# Designing a binder for the Treponema competence protein ComJ

The target is ComJ, a competence protein from Treponema; the sequence used here may be one domain of it.

Target sequence: MKELDLSYKQFCIFNIGLDNPFNDWTDIQVQQGFSIRKESIAVMTISEAGILVVDILEEDIIIECSQRIIEFEFFVEANGVEIATITNSFQIQLKNGRYKIRIQLCSEYDGKDTCYISFLKLQQDERLPRYLKYDEEITKLTNFVLDGKSAT

The site poses a mixed chemical problem. Aromatic and greasy side chains (Tyr8, Phe14, Phe22, Trp25, Val30, Met44, Ile86) lie among acids (Asp5, Asp24, Glu48, Glu82) and exposed backbone. A binder has to cover the first group without stranding the second. The starting point is an 85-residue helical minibinder that meets the target through helix 3, helix 4 and the loop between them.

Starting binder: MSEKLKELLEEIEELAEEVEEEDPEKSKRLKELKEVFEEMLEKYSSGEIKSIEELIKELKEFNKKGGPDSKEAQEARKFFKALKE

Computed backbone of the complex, before any changes:
Amino acid sequence: MKELDLSYKQFCIFNIGLDNPFNDWTDIQVQQGFSIRKESIAVMTISEAGILVVDILEEDIIIECSQRIIEFEFFVEANGVEIATITNSFQIQLKNGRYKIRIQLCSEYDGKDTCYISFLKLQQDERLPRYLKYDEEITKLTNFVLDGKSAT
Amino acid sequence: MSEKLKELLEEIEELAEEVEEEDPEKSKRLKELKEVFEEMLEKYSSGEIKSIEELIKELKEFNKKGGPDSKEAQEARKFFKALKE
């Protein structure tokens, strides 16, 4: 498990070495709870600031305390990914390939969040991104906006 | 201190001035953000804070609340990008 400094309600996942890995956010992207482009997935957290604990799961399991669960398709091209908040980050070694990334968010109390991340085999015919569990902060949209912009 | 950091501080002040009449609370928050960034840069340049890791620890007590789309978040992303360059 790793601890990140959480600020402004976000973290991102991207291939190691990506320049400008953060994304801009529009009102619709805040409503849907993420801002995604091909190179980087930015995810809105439950707490705005504090500590984000990141726990990489080895198993395909649903964590009982999870308040929000979302899945993304992502191509790993750099033998790993980086997981970052605005201030700090860490890297994970992964074989290159196509993944379903499942992100499960729990908040113990305001300012203490845990993010459970699984890198799963993507099944044919899955439609991603998708929520497995919504909370009250996420607007249920018919179609997600998937054309995120780098925050340069 | 980098030129990008100086330009960022000027940008924040201009944003605060632009919104002061229509949203004085947002103007106040932007001015507070600028003051925090100035203090951090002063401590970093003076040697009181010697690494970015120490700077991050100093920021733990700063109010980093707000959504990912806020002006404060936009400026914070720019600040840390410039600081790491």

All the structures and outcomes below are computed by a prediction model; no experiment has tested them.

## 1. P68I and S70G

Problem: Binder residue 68 lies in the loop before helix 4, and residue 70 opens that helix. What happens when Pro68 becomes isoleucine and Ser70 becomes glycine?

Solution: The double edit is expected to help, by a wide margin, and the mutant becomes the parent. Pro68 packs against the target's Lys9, Gln10, Trp25 and Met44; Ile68 packs against Trp25, Val30 and Met44. The whole pose shifts, and the binder's Lys60 gains a salt bridge with the target's Asp5 while Lys64 loses its own. A greasier contact at 68 plausibly contributes, but the two edits are not separated.

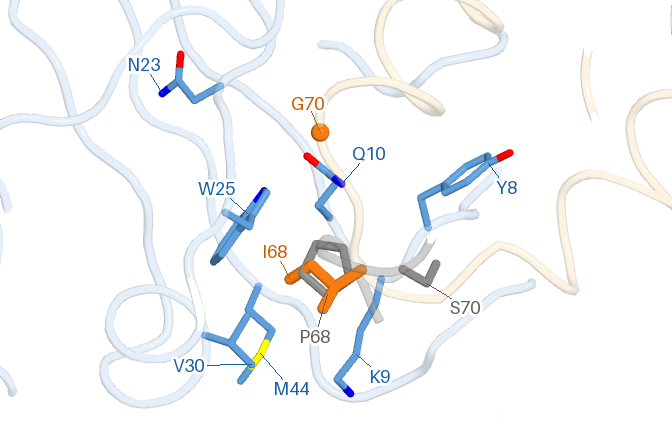
P68I and S70G in close-up, with target residues Tyr8, Lys9, Gln10, Asn23, Trp25, Val30 and Met44; old side chains are gray, new ones orange and the target's blue. Here and below, any dashes link polar atoms that lie close in one sampled model; only those that persist from model to model count as bonds in the text.

## 2. L33I and K60A

Problem: Leu33 is in helix 2 of the binder and Lys60 in helix 3. How does the parent fare with isoleucine at 33 and alanine at 60?

Solution: The mutant is inferior by the score, so the parent stays. Residue 33 only grazes the target's Tyr8 before and after. Lys60 is different: it pairs with the target's Asp5 and packs on Thr87, whereas Ala60 keeps only a faint touch on Ala49. Losing the positive charge opposite an acid is the likelier reason.

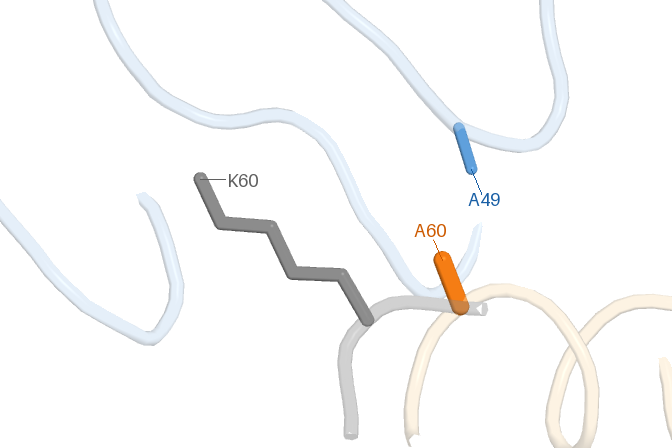
K60A near the target's Ala49, with the earlier binder laid onto the new pose.

## 3. K60Y, I68V, D69L and Q74E

Problem: Four binder positions change at once: Lys60 to tyrosine, Ile68 to valine, Asp69 to leucine and Gln74 to glutamate. Does the interface tolerate the set?

Solution: This set is expected to hurt badly, and the parent is kept. The model finds no placement it trusts, so there are no new contacts to compare. In the parent, Lys60 pairs with the target's Asp5, Ile68 packs on Trp25, Val30 and Met44, and the side chain of Gln74 bonds to the backbone of Phe22. Putting a negative charge at 74 may be unhelpful, but the blame cannot be divided.

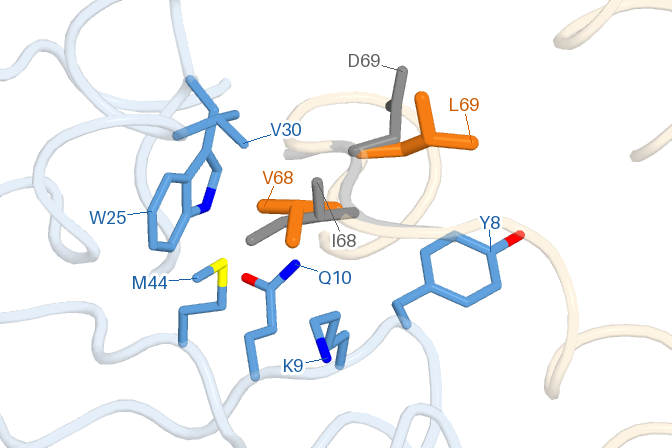
I68V and D69L beside the target's Tyr8, Lys9, Gln10, Trp25, Val30 and Met44.

## 4. I68W and K84T

Problem: In the loop, Ile68 becomes tryptophan; near the end of helix 4, Lys84 becomes threonine. What does the pair do?

Solution: The pair is far inferior by the score and is dropped. Trp68 actually packs on more of the target, adding Tyr8 and Lys9 to Trp25, Val30 and Met44. Against that, the neighboring Asp69 loses its backbone hydrogen bond to the target's Gln10, and Thr84 loses the bond Lys84 makes to the backbone of Thr87. Tryptophan may simply be too bulky for this loop.

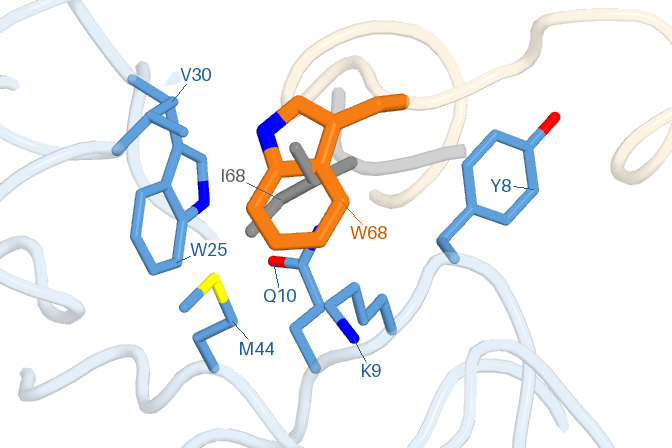
I68W with the target's Tyr8, Lys9, Gln10, Trp25, Val30 and Met44.

## 5. K64R and F80V

Problem: Lys64 in helix 3 becomes arginine, keeping its charge, and Phe80 in helix 4 becomes valine, a smaller greasy residue. Does either matter?

Solution: The mutant is level with the parent by the score, and the parent stays. Arg64 rests on the target's Ala49 just as Lys64 does. Val80 only brushes Ile86 and Thr87, where Phe80 packs firmly. The prediction seems to place little weight on the bulk of that ring.

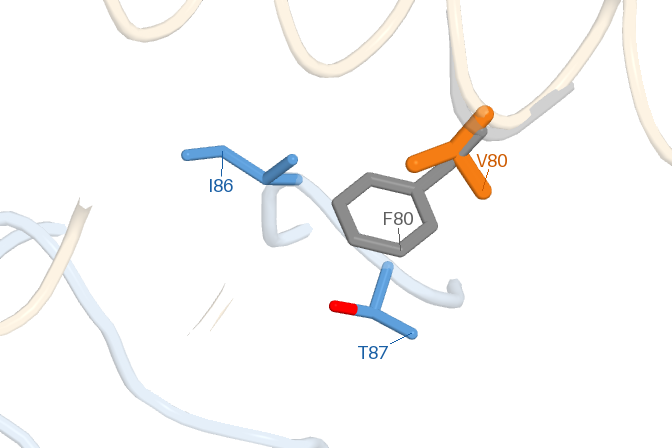
F80V beside the target's Ile86 and Thr87.

## 6. G66A and A73L

Problem: Gly66 in the loop gains a methyl group, and Ala73 in helix 4 grows to leucine. Is there room?

Solution: The edits are expected to hurt, and heavily; the parent remains. No reliable pose emerges, so the contacts cannot say why. In the parent, Gly66 lies lightly by the target's Tyr8, while Ala73 packs on Tyr8 and Phe22. A larger side chain at 73 may crowd those rings, though G66A could share the fault.

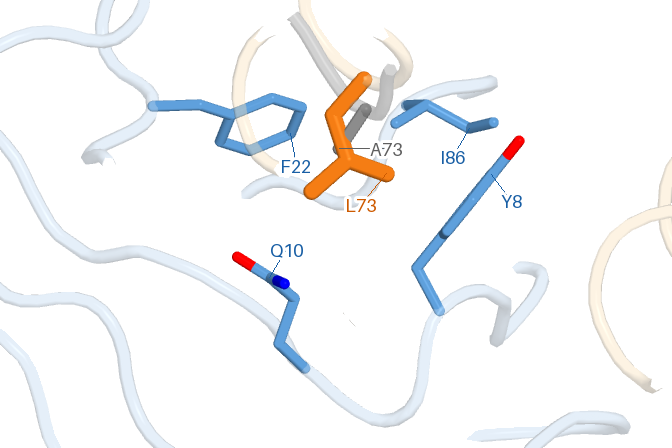
A73L with the target's Tyr8, Gln10, Phe22 and Ile86.

## 7. I68L, D69E, G70A and K71M

Problem: Four consecutive binder residues, running from the loop into helix 4, take close relatives or a neutral swap: leucine, glutamate, alanine and methionine. Does the stretch still work?

Solution: By the score this mutant is far inferior, and the parent is retained. Again the model commits to no pose. What is at stake is clear from the parent: Ile68 packs on the target's Trp25, Val30 and Met44, and Lys71 pairs with Asp24. Methionine cannot replace that charge, but nothing here isolates its effect.

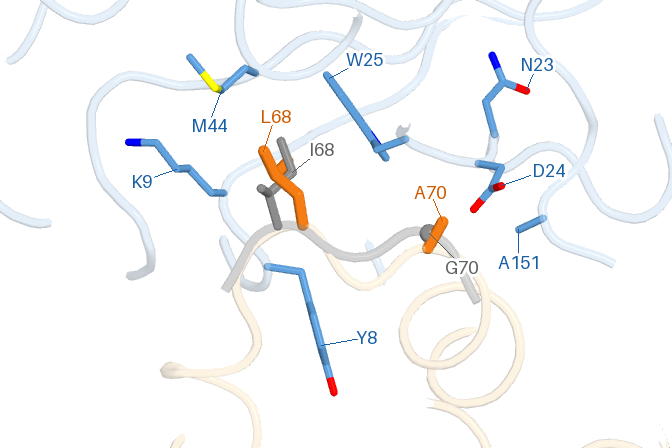
I68L and G70A near the target's Tyr8, Lys9, Asn23, Asp24, Trp25, Met44 and Ala151.

## 8. N63V and A73Y

Problem: Asn63 in helix 3 becomes valine, and Ala73 in helix 4 becomes tyrosine. How does the interface respond?

Solution: The double edit is expected to hurt strongly, so the parent stands. Tyr73 gathers contacts with the target's Tyr8, Gln10, Phe22 and Ile86, yet the pose moves and Ile68 gives up Trp25, Val30 and Met44. Val63 also loses the side-chain hydrogen bond that Asn63 makes to Tyr8. The bulk at 73 probably pushes the binder off its better seat.

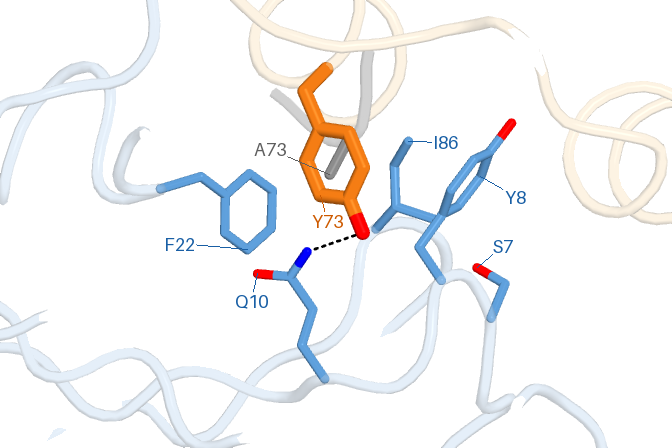
A73Y with the target's Ser7, Tyr8, Gln10, Phe22 and Ile86.

## 9. K60T, N63L, G66R and G70N

Problem: Helix 3 takes threonine at 60 and leucine at 63, the loop takes arginine at 66, and helix 4 starts with asparagine at 70. What follows?

Solution: The result is far inferior by the score, and the parent is kept. With no dependable pose, only the parent's contacts can be read: Lys60 pairs with the target's Asp5, and Asn63 bonds to Tyr8. Neither threonine nor leucine carries the lost charge or polar group, which may be part of the trouble.

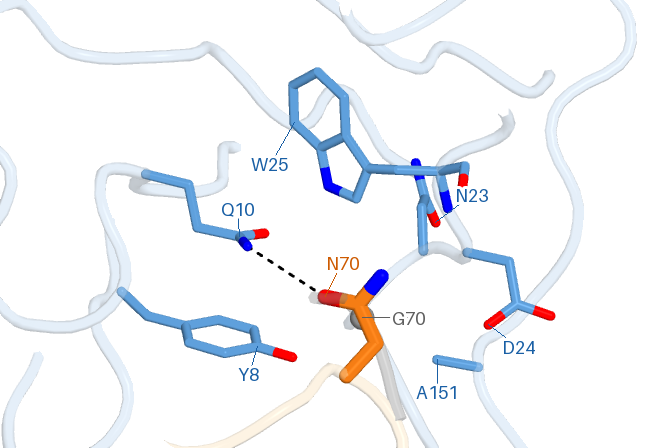
G70N beside the target's Tyr8, Gln10, Asn23, Asp24, Trp25 and Ala151.

## 10. I68R, D69G, R77T and K78D

Problem: The loop receives arginine at 68 and glycine at 69; helix 4 receives threonine at 77 and aspartate at 78. Can the binder hold on?

Solution: It is expected to suffer badly, and the parent stays. The model offers no pose to rely on. In the parent, Ile68 sits against the target's Trp25, Val30 and Met44, a greasy setting that suits a charged arginine poorly. Arg77 also pairs with Glu82, so the loss may have several sources.

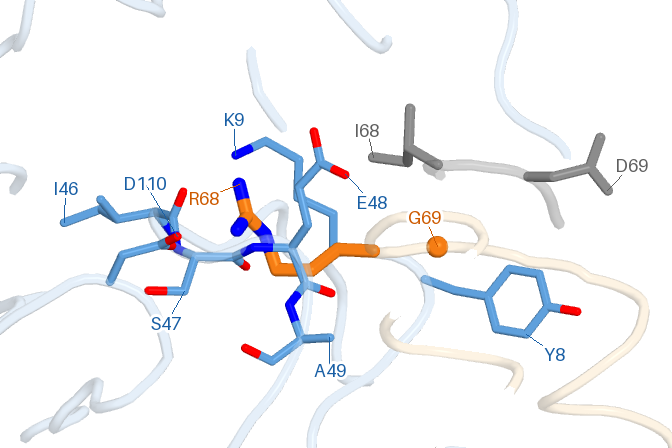
I68R and D69G, the variant laid onto the earlier design's pose, with the target's Tyr8, Lys9, Ile46, Ser47, Glu48, Ala49 and Asp110.

## 11. D69H and G70S

Problem: At the junction of loop and helix 4, Asp69 becomes histidine and Gly70 becomes serine. Is the junction improved?

Solution: The mutant is far inferior by the score and goes no further. Ser70 does gain a hydrogen bond to the backbone of the target's Asn23, and His69 packs on Tyr8. But the backbone bond from residue 69 to Gln10 disappears, as do Ile68's contact with Val30 and Lys71's salt bridge with Asp24. The new contacts apparently do not repay those losses.

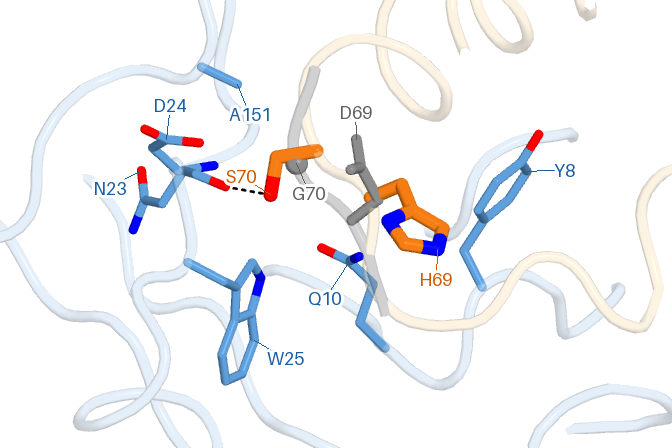
D69H and G70S with the target's Tyr8, Gln10, Asn23, Asp24, Trp25 and Ala151.

## 12. K60E, E72D, A73Y and A76R

Problem: Lys60 in helix 3 reverses its charge, while helix 4 takes aspartate at 72, tyrosine at 73 and arginine at 76. What is the effect?

Solution: The set is expected to hurt greatly; the parent remains. No pose is trustworthy. Glu60 would place a negative charge where Lys60 meets the target's Asp5, so repulsion is a reasonable suspicion, but three other edits come with it.

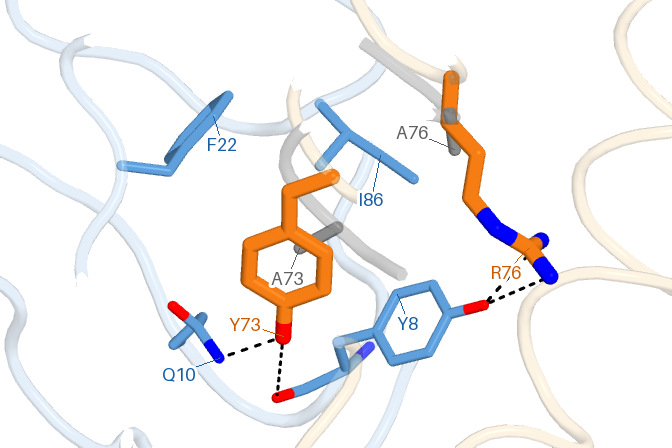
A73Y and A76R near the target's Tyr8, Gln10, Phe22 and Ile86.

## 13. F37Y, K57E, N63H and R77W

Problem: Phe37 in helix 2 becomes tyrosine; in helix 3, Lys57 becomes glutamate and Asn63 histidine; in helix 4, Arg77 becomes tryptophan. How does the group fare?

Solution: The mutant is far superior by the score and becomes the new parent. Residues 37 and 57 have no steady target contact in either design, and His63 keeps Asn63's contacts with the target's Tyr8 and Ile86. Trp77 gives up Arg77's salt bridge with Glu82 but packs on Phe14, Pro21, Phe22, Ala84, Ile86 and Ser89. That broad aromatic contact is the likeliest contributor, though it is not isolated.

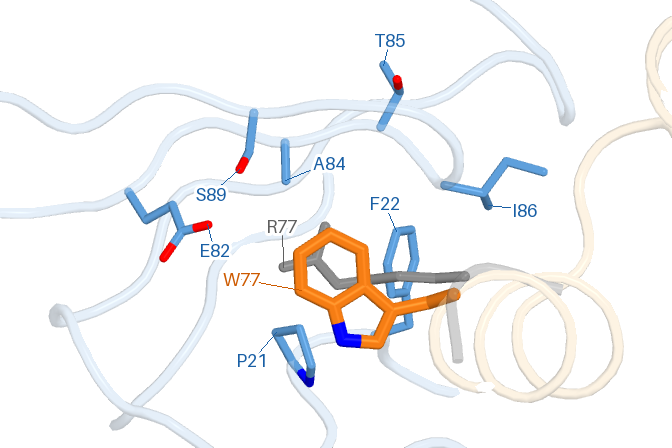
R77W with the target's Pro21, Phe22, Glu82, Ala84, Thr85, Ile86 and Ser89.

## 14. D69Q and W77Y

Problem: Asp69 in the loop becomes neutral glutamine, and the new Trp77 becomes tyrosine. Does the parent change in quality?

Solution: The two designs are level by the score, and the parent is kept. Gln69 preserves the backbone hydrogen bond to the target's Gln10. Tyr77 covers less, holding Pro21, Phe22 and Ile86, but bonds to Glu82. A smaller aromatic ring with a polar group seems an adequate substitute.

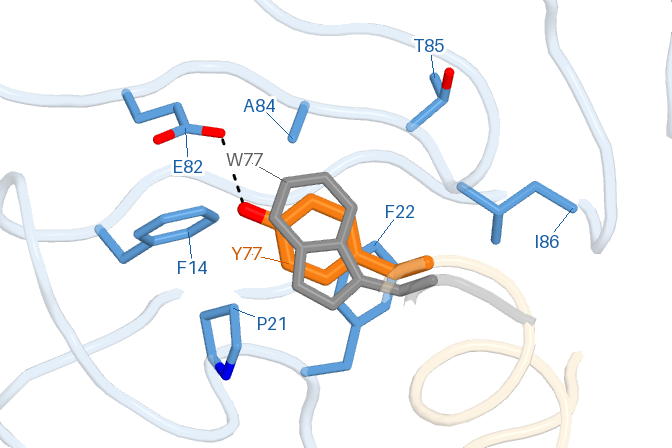
W77Y beside the target's Phe14, Pro21, Phe22, Glu82, Ala84, Thr85 and Ile86.

## 15. K64I and G66A

Problem: Lys64 in helix 3 becomes isoleucine, and Gly66 in the loop becomes alanine. What does this cost or gain?

Solution: The mutant is inferior by the score, so the parent stays. Ile64 still packs on the target's Ala49, and Ala66 packs on Tyr8 where Gly66 only skims it. No contact is lost, so the contacts do not explain the result.

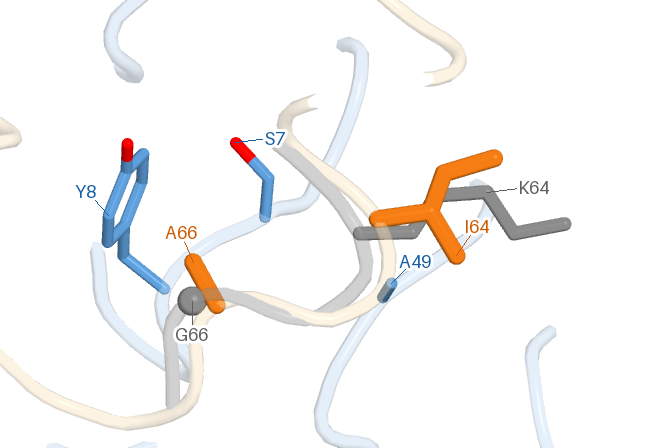
K64I and G66A with the target's Ser7, Tyr8 and Ala49.

## 16. Q74M and F80Y

Problem: In helix 4, Gln74 becomes methionine and Phe80 becomes tyrosine. Do these swaps register?

Solution: Hardly: the mutant matches the parent by the score, and the parent is retained. Met74 loses the side-chain bond to the backbone of the target's Phe22 but still packs on Asn20, Phe22 and Ala151, adding Thr152. Tyr80 keeps Ile86 and Thr87. Greasy packing may offset the missing polar contact.

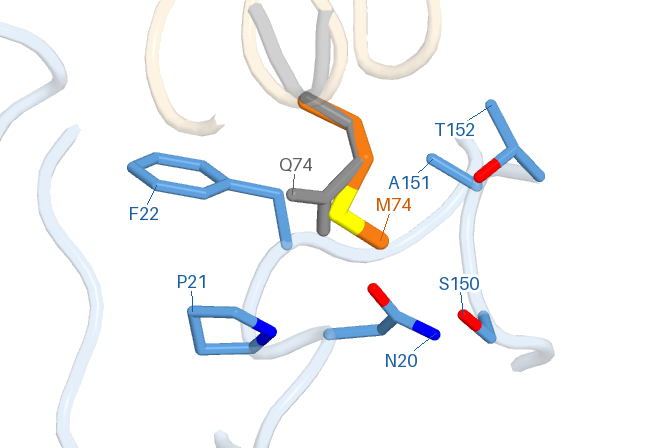
Q74M near the target's Asn20, Pro21, Phe22, Ser150, Ala151 and Thr152.

## 17. K71E and F80Y

Problem: Lys71 in helix 4 reverses its charge to glutamate, again alongside F80Y. What becomes of the design?

Solution: It is on a par with the parent by the score, and the parent is kept. Glu71 forfeits the salt bridge with the target's Asp24 and packs on Thr152 instead; Gln74 gains a hydrogen bond to Ser150. The salt bridge at 71 therefore appears dispensable in the prediction.

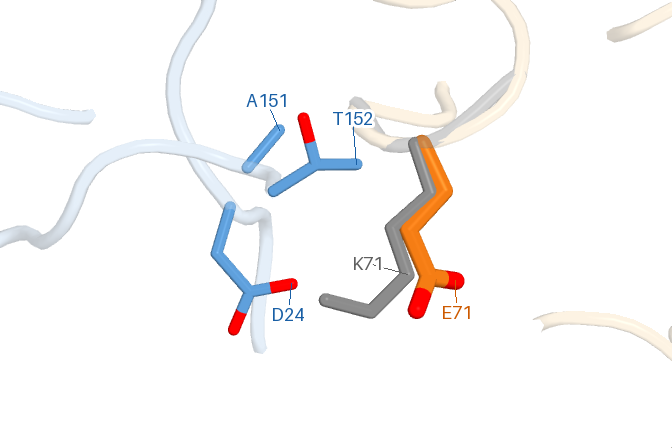
K71E with the target's Asp24, Ala151 and Thr152.

## 18. L59M and I68G

Problem: Leu59 in helix 3 becomes methionine, and Ile68 in the loop is stripped back to glycine. Can the loop do without its side chain?

Solution: The mutant is expected to be much worse, and the parent stays. Residue 59 has no steady target contact either way. Ile68 packs on the target's Lys9, Trp25, Val30 and Met44; Gly68 merely grazes Tyr8 and Gln10, and Asp69 loses its backbone bond to Gln10. The missing greasy side chain is the natural suspect.

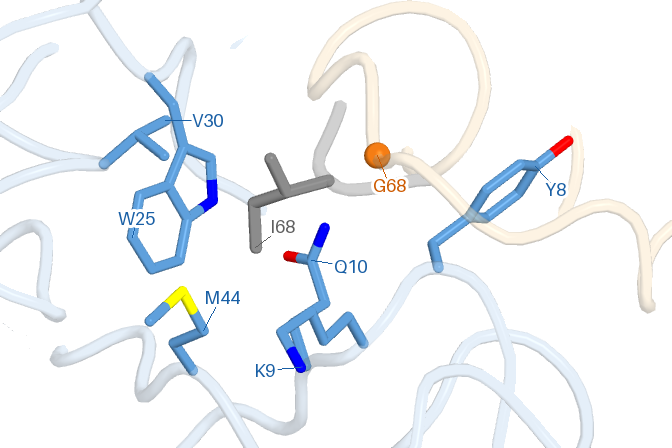
I68G beside the target's Tyr8, Lys9, Gln10, Trp25, Val30 and Met44.

## The best design

The mutant from the thirteenth trial is the best overall, and it ranks far above the starting binder. It carries P68I, S70G, F37Y, K57E, N63H and R77W.

Final binder: MSEKLKELLEEIEELAEEVEEEDPEKSKRLKELKEVYEEMLEKYSSGEIKSIEELIEELKEFHKKGGIDGKEAQEAWKFFKALKE

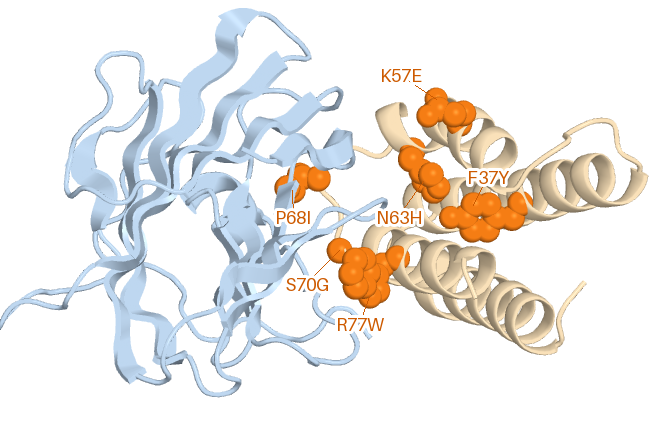
The whole final complex, with the target pale blue, the binder pale orange and the side chains that differ from the start shown as orange spheres.

## What this target wants from a binder

The predictions favor a greasy, mid-sized side chain at binder position 68, against the target's Trp25, Val30 and Met44. Isoleucine is the best found; valine, leucine, tryptophan, arginine and glycine all fall far behind, though always with other edits. Position 77 favors a broad aromatic over Phe22 and Ile86, with tryptophan and tyrosine about equal.

Position 60 favors lysine, facing the target's Asp5; every replacement tried sits in a losing set. Position 63 favors a polar side chain that can bond to Tyr8, such as asparagine or histidine. Position 73 favors small alanine, since leucine and tyrosine appear only in poor designs. Glycine at 70 also looks best left alone, and at 69 what seems to count is the backbone bond to Gln10, which glutamine keeps.

Positions 64, 71, 74 and 80 are more forgiving, but not of everything: K64I and Q74E both occur in losing sets. The things to avoid are bulk at 73, charge or an empty space at 68, and loss of the positive charge at 60. Extra contacts alone are a poor guide, because several mutants gain them and still rank lower.